The target is homoserine O-succinyltransferase, and the starting design is a 64-residue minibinder that lays a sheet of strands across it.

Target sequence: MYFCWGAIAAMNYFYGIKKRILAEKIFGIFPHLIIEPHPLLNGLSQGFIAPHARYAEMDKERIMQDPRLVINSVDDNGHLFMVSSKEKPEQNFIFSHIEYGRNGLRDEYRRVIAAHPDHHYKKPENYSMTSPLFQWKDTQKTFFNNWLKQVEKSKLVLN

Starting design: DELDISFEPYPGYPNTYVLRLKRGDTTLEAFFIVRERGLSQVQKVLKKNGKVVYRKEFPEELLQ

Folding the sequences together gives this model.
Amino acid sequence: MYFCWGAIAAMNYFYGIKKRILAEKIFGIFPHLIIEPHPLLNGLSQGFIAPHARYAEMDKERIMQDPRLVINSVDDNGHLFMVSSKEKPEQNFIFSHIEYGRNGLRDEYRRVIAAHPDHHYKKPENYSMTSPLFQWKDTQKTFFNNWLKQVEKSKLVLN
Amino acid sequence: DELDISFEPYPGYPNTYVLRLKRGDTTLEAFFIVRERGLSQVQKVLKKNGKVVYRKEFPEELLQ
């Protein structure tokens, strides 16, 4: 299991898939579509909510051309949520910050603003920093419950 | 039976975050380091009854 920048780096390392640096941050909370089912997505509905915070996206055309890789889910703008490997069941690439708690996007924004006080920085979409809501709590619980089940049942831990 | 999830700074390590998943006697911990490019996953630890039964450190190439 690889998260966020770890997923980007791992996809390049294992499969040679390149990233593109974006002019504008993918930053906020978005609804998602399930394109290809996967055990990690079990119990998630179409339109499930999850947060994103990144300046890069993988080359999706190159992913679709690779017979070893599957795009499982994207947000409503087509930004990647999850890519999996047919060849290596332990290789799951999660581009969302699904691990963030209620304050995660606010804490990131504040960290960047404190480091660069002279710069304008994009605010997260669909998320109130003054009154933050944990809108992806059910997504997070479902996803991580699925992951822990997978780890307990299989030799994926050994890889 | 009930999954407990936390994602918090690791005490005494200013650039380290821990994702902790706990259910019954099982705990899965994923360690992340803040880098210029964002959070980089550096280690995964599986515990049973508080004892480490599996540890994987991520290759240096994935930490870039």
């Amino acid at each position: 299991m690889y998260f966020c920048w770890g997923a980007i780096a791992a996809m390049n390392y294992f499969y040679g898939i390149k990233k593109r640096i974006l002019a504008e941050k993918i930053f906020g909370i978005f609804p998602h579509l399930i394109i290809e089912p996967h055990p990690l997505l079990n119990g998630l509905s179409q339109g499930f909510i999850a947060p994103h915070a990144r300046y890069a996206e993988m080359d999706k055309e190159r992913i679709m051309q690779d017979p070893r890789l599957v795009i499982n889910s994207v947000d409503d703008n087509g930004h990647l949520f999850m890519v999996s490997s047919k060849e290596k069941p332990e290789q799951n690439f999660i581009f969302s910050h699904i691990e963030y708690g209620r304050n995660g996007l606010r804490d990131e924004y504040r960290r960047v603003i404190a480091a660069h006080p002279d710069h304008h920085y994009k605010k997260p979409e669909n998320y109130s920093m003054t009154s933050p809501l944990f809108q992806w709590k059910d997504t997070q619980k479902t996803f991580f419950n699925n992951w822990l089940k997978q780890v307990e049942k299989s030799k994926l831990v050994l890889n | 039976d009930e999954l407990d999830i936390s994602f918090e700074p690791y005490p005494g390590y200013p650039n380290t975050y821990v994702l902790r998943l706990k259910r019954g006697d099982t705990t899965l911990e994923a360690f992340f380091i803040v880098r210029e490019r964002g959070l980089s996953q550096v280690q995964k630890v599986l515990k049973k009854n508080g004892k480490v039964v599996y540890r994987k450190e991520f290759p240096e190439e994935l930490l870039q």

The binder's Leu3, Ile5, Leu19, Leu21 and Leu28 cover a helical face of the target around Phe144 and Trp147, while binder Arg23 and Thr26 make polar contacts with target Glu152. Binder Phe7 rests on the target loop at Glu99 and Tyr100, and binder Phe32, Arg37, Phe58 and Leu62 meet the target's N-terminal stretch. All structures and binding outcomes here are computed, and none has been measured. Mutations are always in the binder, and a candidate replaces the parent sequence only if it is predicted to bind better.

If the parent sequence acquires Leu21Asp + Arg37Met + Leu46Arg, which way does binding move?

Result: Sharply downward, most likely, and the complex cannot be modelled reliably. The leucines cover target Phe144, Trp147 and Val151, and Arg37 lies against target Trp5. Putting charges on that hydrophobic face is a plausible cause, though no mutation is isolated.

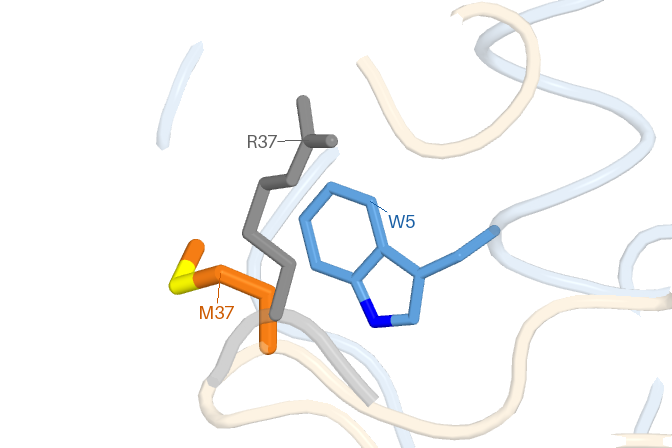
Arg37Met near target Trp5, laid onto the parent's pose, with the old side chain gray, the new one orange and target residues blue. Here and below, any dashes link polar atoms that lie close in one sampled model; a bond that most other predictions lack is treated as absent in the text.

Is binding diminished in the Leu3Glu + Ile5Val + Leu28Met candidate?

Result: Yes, it is predicted to fall greatly, with no dependable pose. In the parent, Leu3 and Ile5 meet target Phe144, and Leu28 meets target Trp147. Adding a charge, shortening a side chain and introducing a more flexible one could each loosen this cover.

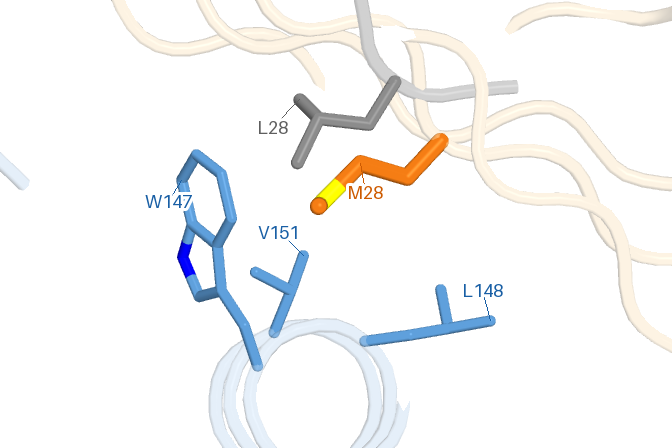
Leu28Met beside target Trp147, Leu148 and Val151.

Before Phe7His goes on the order sheet, does it hurt binding?

Result: Yes, predicted binding suffers, and the binder's placement becomes uncertain. Phe7 lies against target Glu99 and Tyr100, and the smaller, more polar histidine ring probably covers them less well.

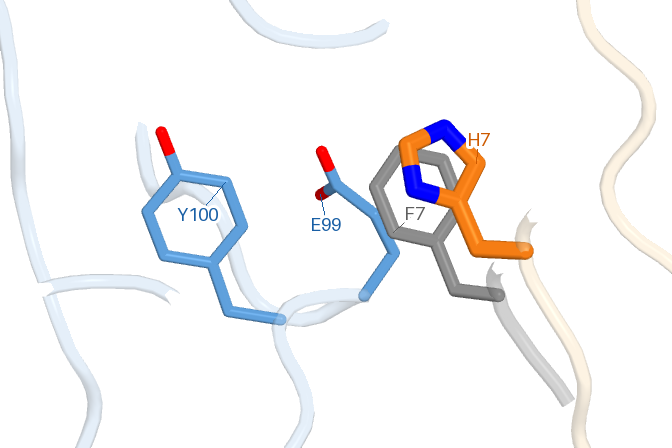
Phe7His beside target Glu99 and Tyr100.

Does Leu3Glu + Arg23Met + Leu28Ile bind more tightly than the parent sequence?

Result: No, far less tightly by prediction, and no credible pose emerges. Methionine cannot reproduce Arg23's salt bridge to target Glu152 or its side-chain hydrogen bonding. The leucines on target Phe144 and Trp147 change too, so the cause stays open.

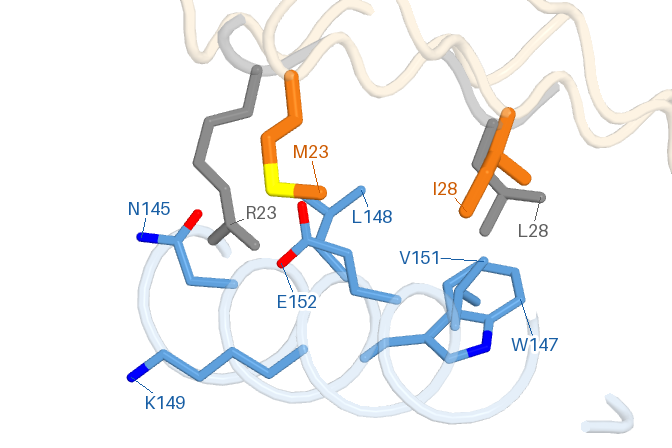
Arg23Met + Leu28Ile among target Asn145, Trp147, Leu148 and Glu152.

Which direction does binding take with Ile5Val + Leu19Tyr + Lys56Tyr?

Result: Steeply downward, the prediction says, leaving the pose unresolved. Ile5 and Leu19 both touch target Phe144, whereas Lys56 only grazes target Tyr2. Shrinking one of that pair while enlarging the other may spoil their fit.

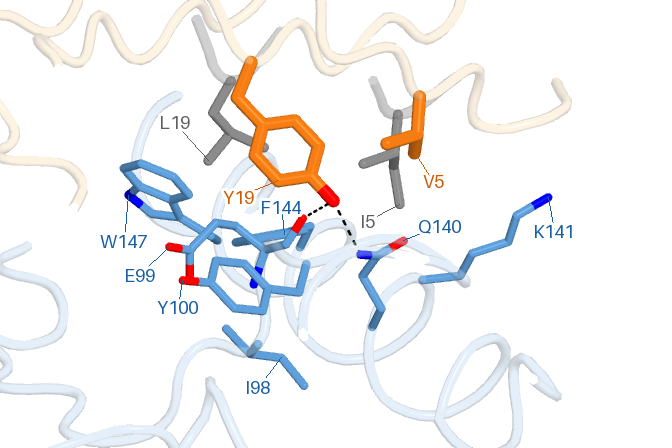
Leu19Tyr + Ile5Val near target Glu99, Gln140 and Phe144.

Does Leu19Arg + Leu46Ile + Glu61Asp diminish binding?

Result: Yes, a large drop is expected, without a trustworthy pose. Leu19 sits among target Phe3, Glu99 and Phe144, Leu46 meets target Val151, and Glu61 meets target Tyr13. Arginine might pair with Glu99, but burying its charge could cost more, and the milder mutations may also contribute.

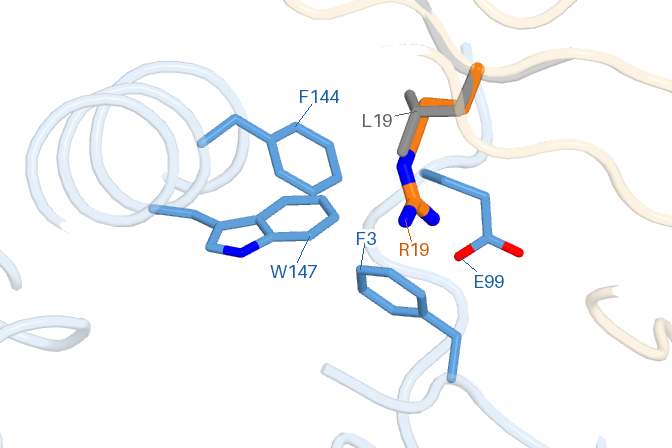
Leu19Arg, laid onto the parent's pose, near target Phe3, Glu99 and Phe144.

Would ordering Leu3His cost any binding?

Result: Yes, predicted binding suffers badly, and the binder can no longer be placed reliably. Leu3 rests against target Phe144 and Asn145, so a polar ring appears to be a poor substitute for its branched side chain.

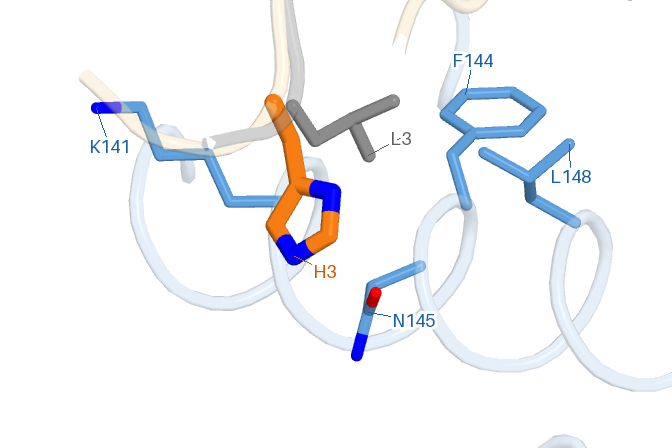
Leu3His beside target Phe144 and Asn145.

Does Arg37Lys hold the target more tightly than the parent does?

Result: No, about as tightly in the model. Lysine keeps the contact with target Trp5. A backbone hydrogen bond to Trp5 disappears, but so does a close approach to the positively charged target Lys19, and these changes may offset each other.

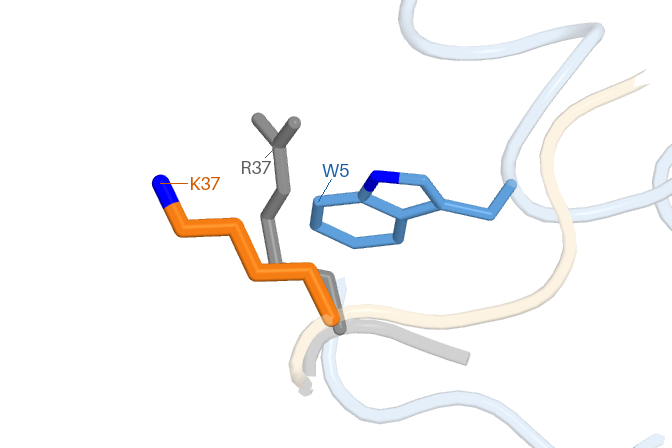
Arg37Lys beside target Trp5.

If the parent takes on Leu39Ser, where does binding go?

Result: Upward, most likely, and this candidate becomes the parent sequence. Leucine only brushes target Trp5, Gly6, His97 and Tyr100. Serine also touches lightly, leaving Tyr100 and reaching target Phe3, Cys4 and Glu99, while binder Arg37 no longer sits close to target Lys19. A smaller side chain may let this strand settle better.

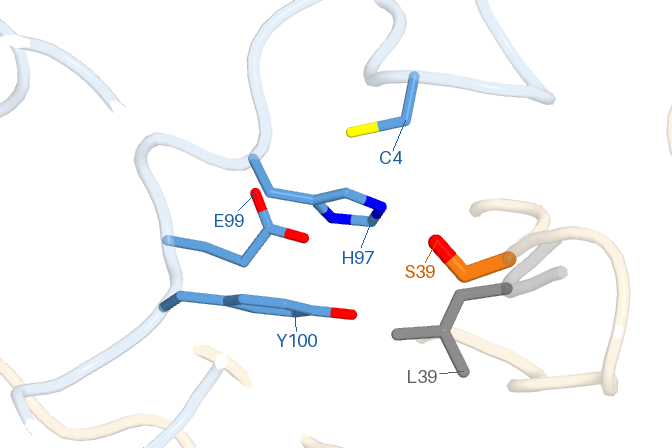
Leu39Ser among target Cys4, His97, Glu99 and Tyr100.

Is binding weakened by Leu3Phe + Leu46Met + Val53Tyr?

Result: Yes, greatly, according to the prediction. The phenylalanine adds contact with target Lys141, the methionine keeps target Val151 but loses Lys155, and position 53 makes no lasting contact either way. Binder Thr26 loses its hydrogen bond to target Glu152, which may matter more than the one binder Ser39 gains to target Glu99.

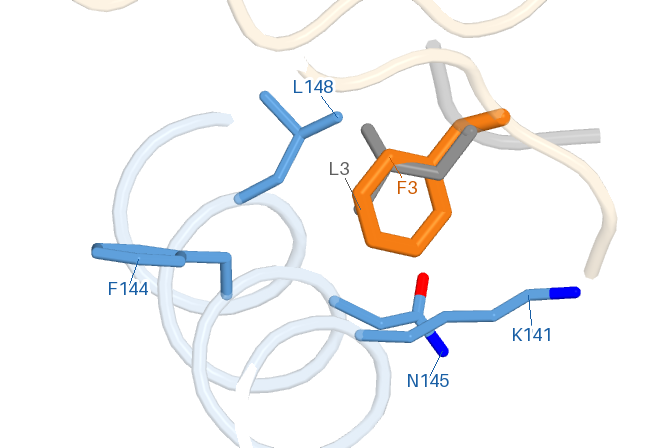
Leu3Phe beside target Lys141, Phe144 and Asn145.

Before Leu3Ile is ordered, does it harm binding?

Result: No, it is predicted to be essentially neutral, so the parent stays. Isoleucine keeps target Phe144 and Asn145 and adds Lys141, suggesting that a similarly sized aliphatic side chain serves equally well.

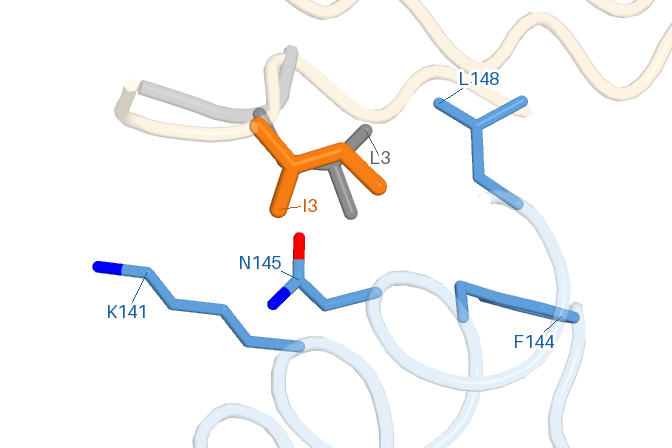
Leu3Ile beside target Lys141, Phe144 and Asn145.

Does Leu3Tyr bind more tightly than the parent sequence?

Result: No, its computed binding is far weaker, and its pose is uncertain. As with histidine, a polar ring seems ill suited to leucine's place against target Phe144 and Asn145.

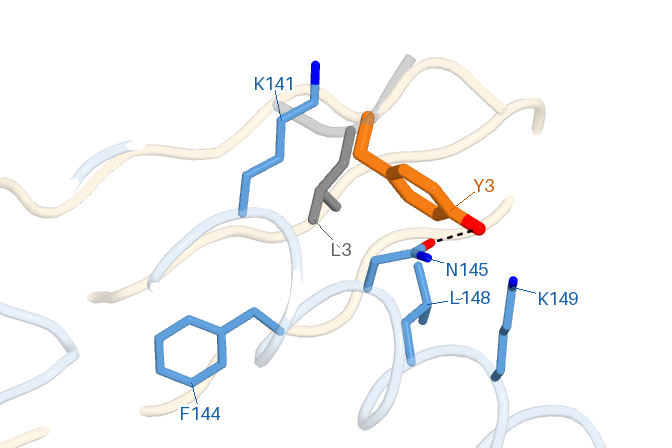
Leu3Tyr near target Phe144, Asn145 and Leu148.

Which way does Phe32Tyr move binding?

Result: Downward, most likely. The binder's ring trades its contact with target Phe3 for one with target Glu99. The added hydroxyl may draw it away from a useful aromatic partner.

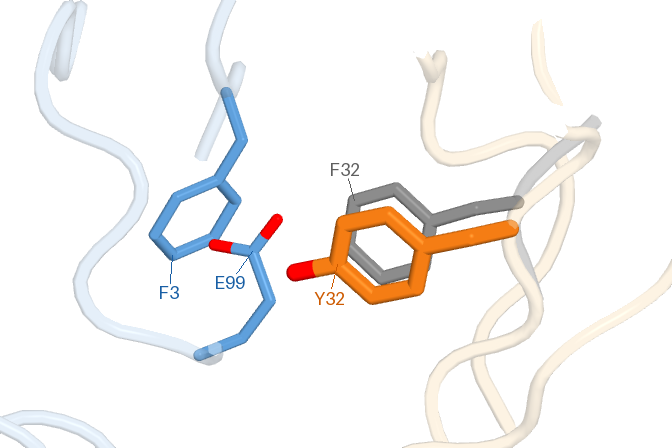
Phe32Tyr near target Phe3 and Glu99.

Is binding diminished in the Leu19Pro candidate?

Result: Yes, severely by prediction, with no reliable pose. Leu19 lies in the binder's second strand, touching target Glu99 and Phe144. Proline shortens that reach and lacks the backbone NH used in strand pairing, so the sheet itself may suffer.

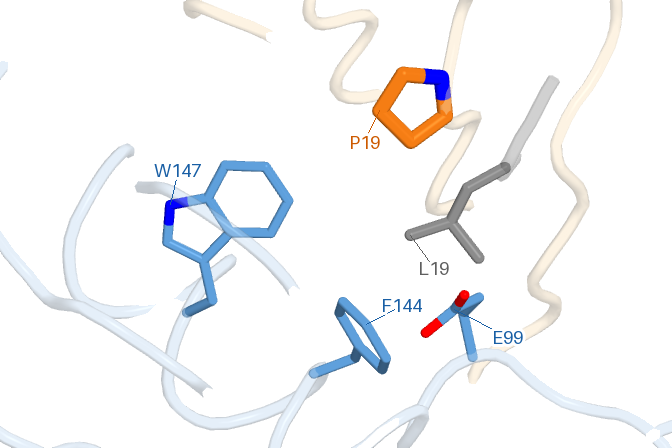
Leu19Pro near target Glu99, Phe144 and Trp147.

Would putting Leu19Trp on the order sheet hurt binding?

Result: Yes, a heavy loss is predicted, and the complex is left unresolved. Tryptophan is hydrophobic but probably too bulky for leucine's space between target Glu99 and Phe144.

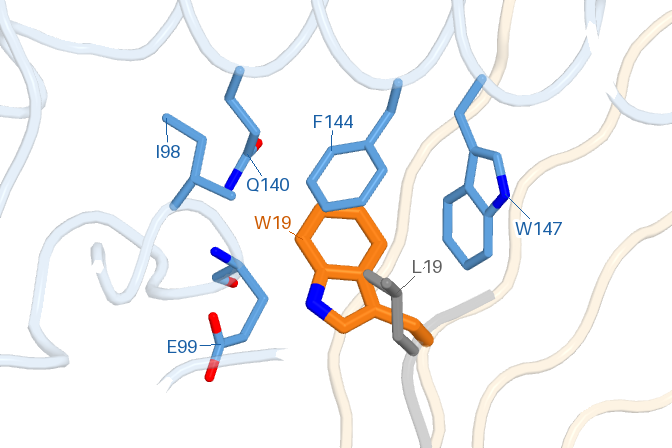
Leu19Trp near target Glu99, Gln140 and Phe144.

Does Leu3Phe alone bind more tightly than the parent?

Result: No, less tightly in the model. The ring keeps target Phe144 and Asn145 and adds Lys141 and Leu148, so the contacts do not explain the loss. The drop is smaller than with Leu3Phe + Leu46Met + Val53Tyr, implying that at least one of those companions also costs something.

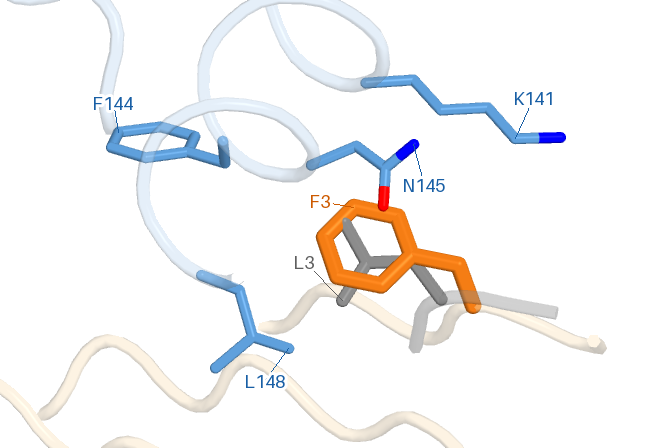
Leu3Phe among target Lys141, Phe144, Asn145 and Leu148.

If the parent acquires Glu2Asp, which way does binding move?

Result: Probably nowhere; it stays flat. The shorter aspartate loses the salt bridge to target Lys141, while binder Tyr17 gains a hydrogen bond to target Arg111. The bridge may be dispensable, or the new bond may compensate.

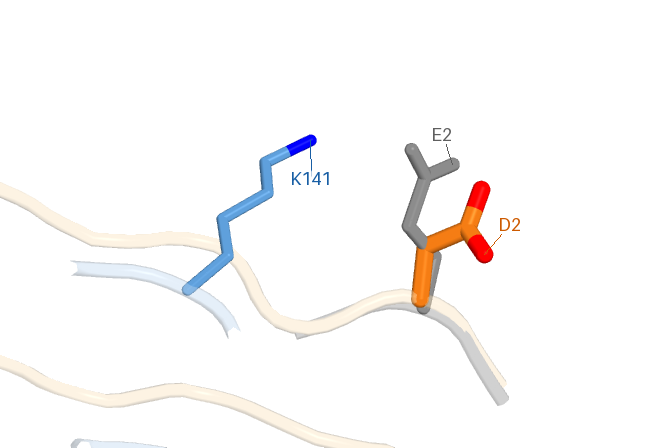
Glu2Asp near target Lys141.

Is binding diminished by Leu3Ile + Gln41Asn + Lys44Tyr?

Result: No, it is predicted to be enhanced, and the candidate becomes the parent sequence. Gln41 simply touches target Phe3, whereas Asn41 hydrogen-bonds to the backbone of target Met1 and Phe3. Tyr44 keeps lysine's contact with target Trp147 and also bonds to the Met1 backbone, while Ile3 adds target Lys141 and Leu148. Binder Ser39 and Ser40 gain bonds to the backbone of target Trp5 and Gly6. Since Leu3Ile alone is neutral, the gain probably involves position 41, position 44 or both.

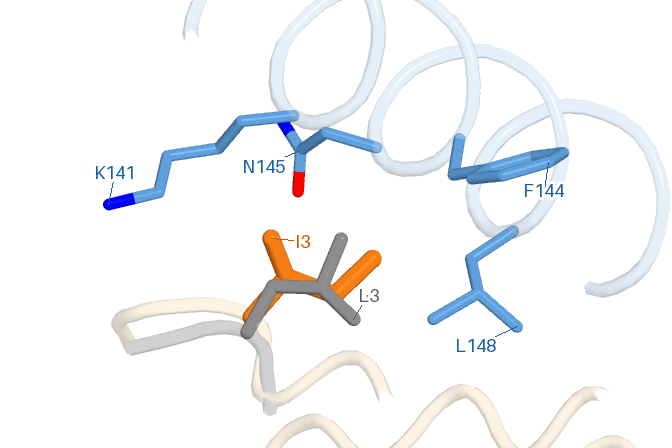
Leu3Ile among target Lys141, Phe144, Asn145 and Leu148.

Before Ile3Thr joins the order, does it hurt binding?

Result: No, it is predicted to help, and it is kept. Threonine gives up target Lys141, Phe144 and Leu148 but hydrogen-bonds to target Asn145. Binder Leu28, Tyr44 and Tyr54 gain contact with target Leu158, though binder Arg23 loses a bond to the Asn145 backbone. A compact polar side chain may suit this loop and let the sheet shift favorably.

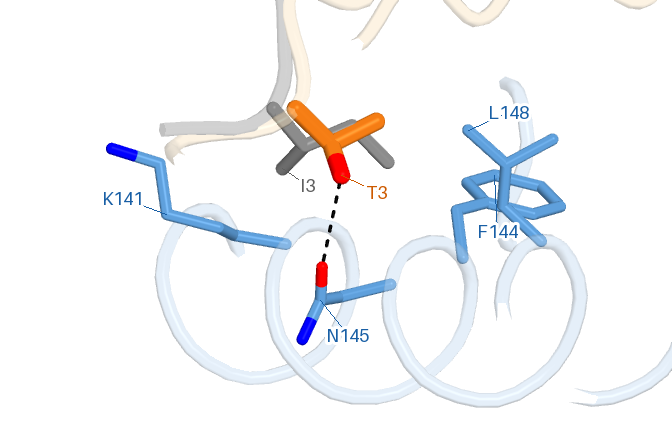
Ile3Thr near target Lys141, Phe144, Asn145 and Leu148.

The best design overall carries Leu3Thr + Leu39Ser + Gln41Asn + Lys44Tyr. It is predicted to bind far better than the start, with a confidently modelled interface.

Final design: DETDISFEPYPGYPNTYVLRLKRGDTTLEAFFIVRERGSSNVQYVLKKNGKVVYRKEFPEELLQ

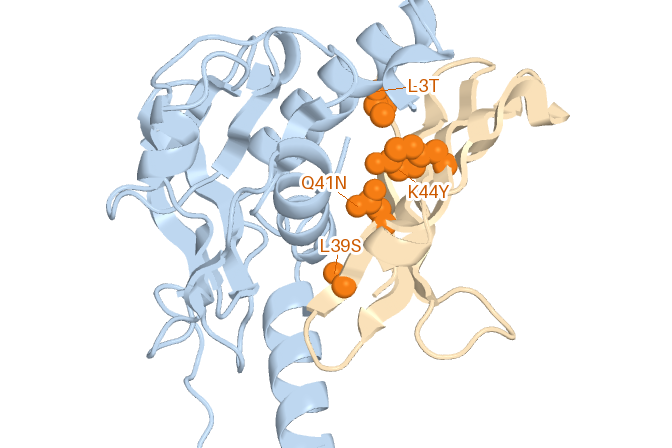
The final complex, with the target pale blue, the binder pale orange and side chains that differ from the start as orange spheres.

The predictions favor a hydrophobic cover for target Phe144, Trp147, Val151 and Leu158, supplied by binder Ile5, Leu19, Leu21, Leu28 and Leu46. Of these, only Leu19 is tested alone, and it tolerates neither proline nor tryptophan. Binder positions 7 and 32 favor phenylalanine, facing the target's Glu99 and Tyr100 loop and its Phe3.

Around this core, the favored design uses well-placed polar groups. A small serine at binder position 39, asparagine at 41 and tyrosine at 44 lie along the target's N-terminal backbone and hydrogen-bond to it. Threonine at binder position 3 pairs with target Asn145, and binder Arg23 and Thr26 hold target Glu152. Binder position 37 accepts arginine or lysine, and position 2 either acidic residue.

The predictions argue against rings at position 3, more polar rings at 7 and 32, and, less certainly because they appear only in combinations, new charges in the hydrophobic core.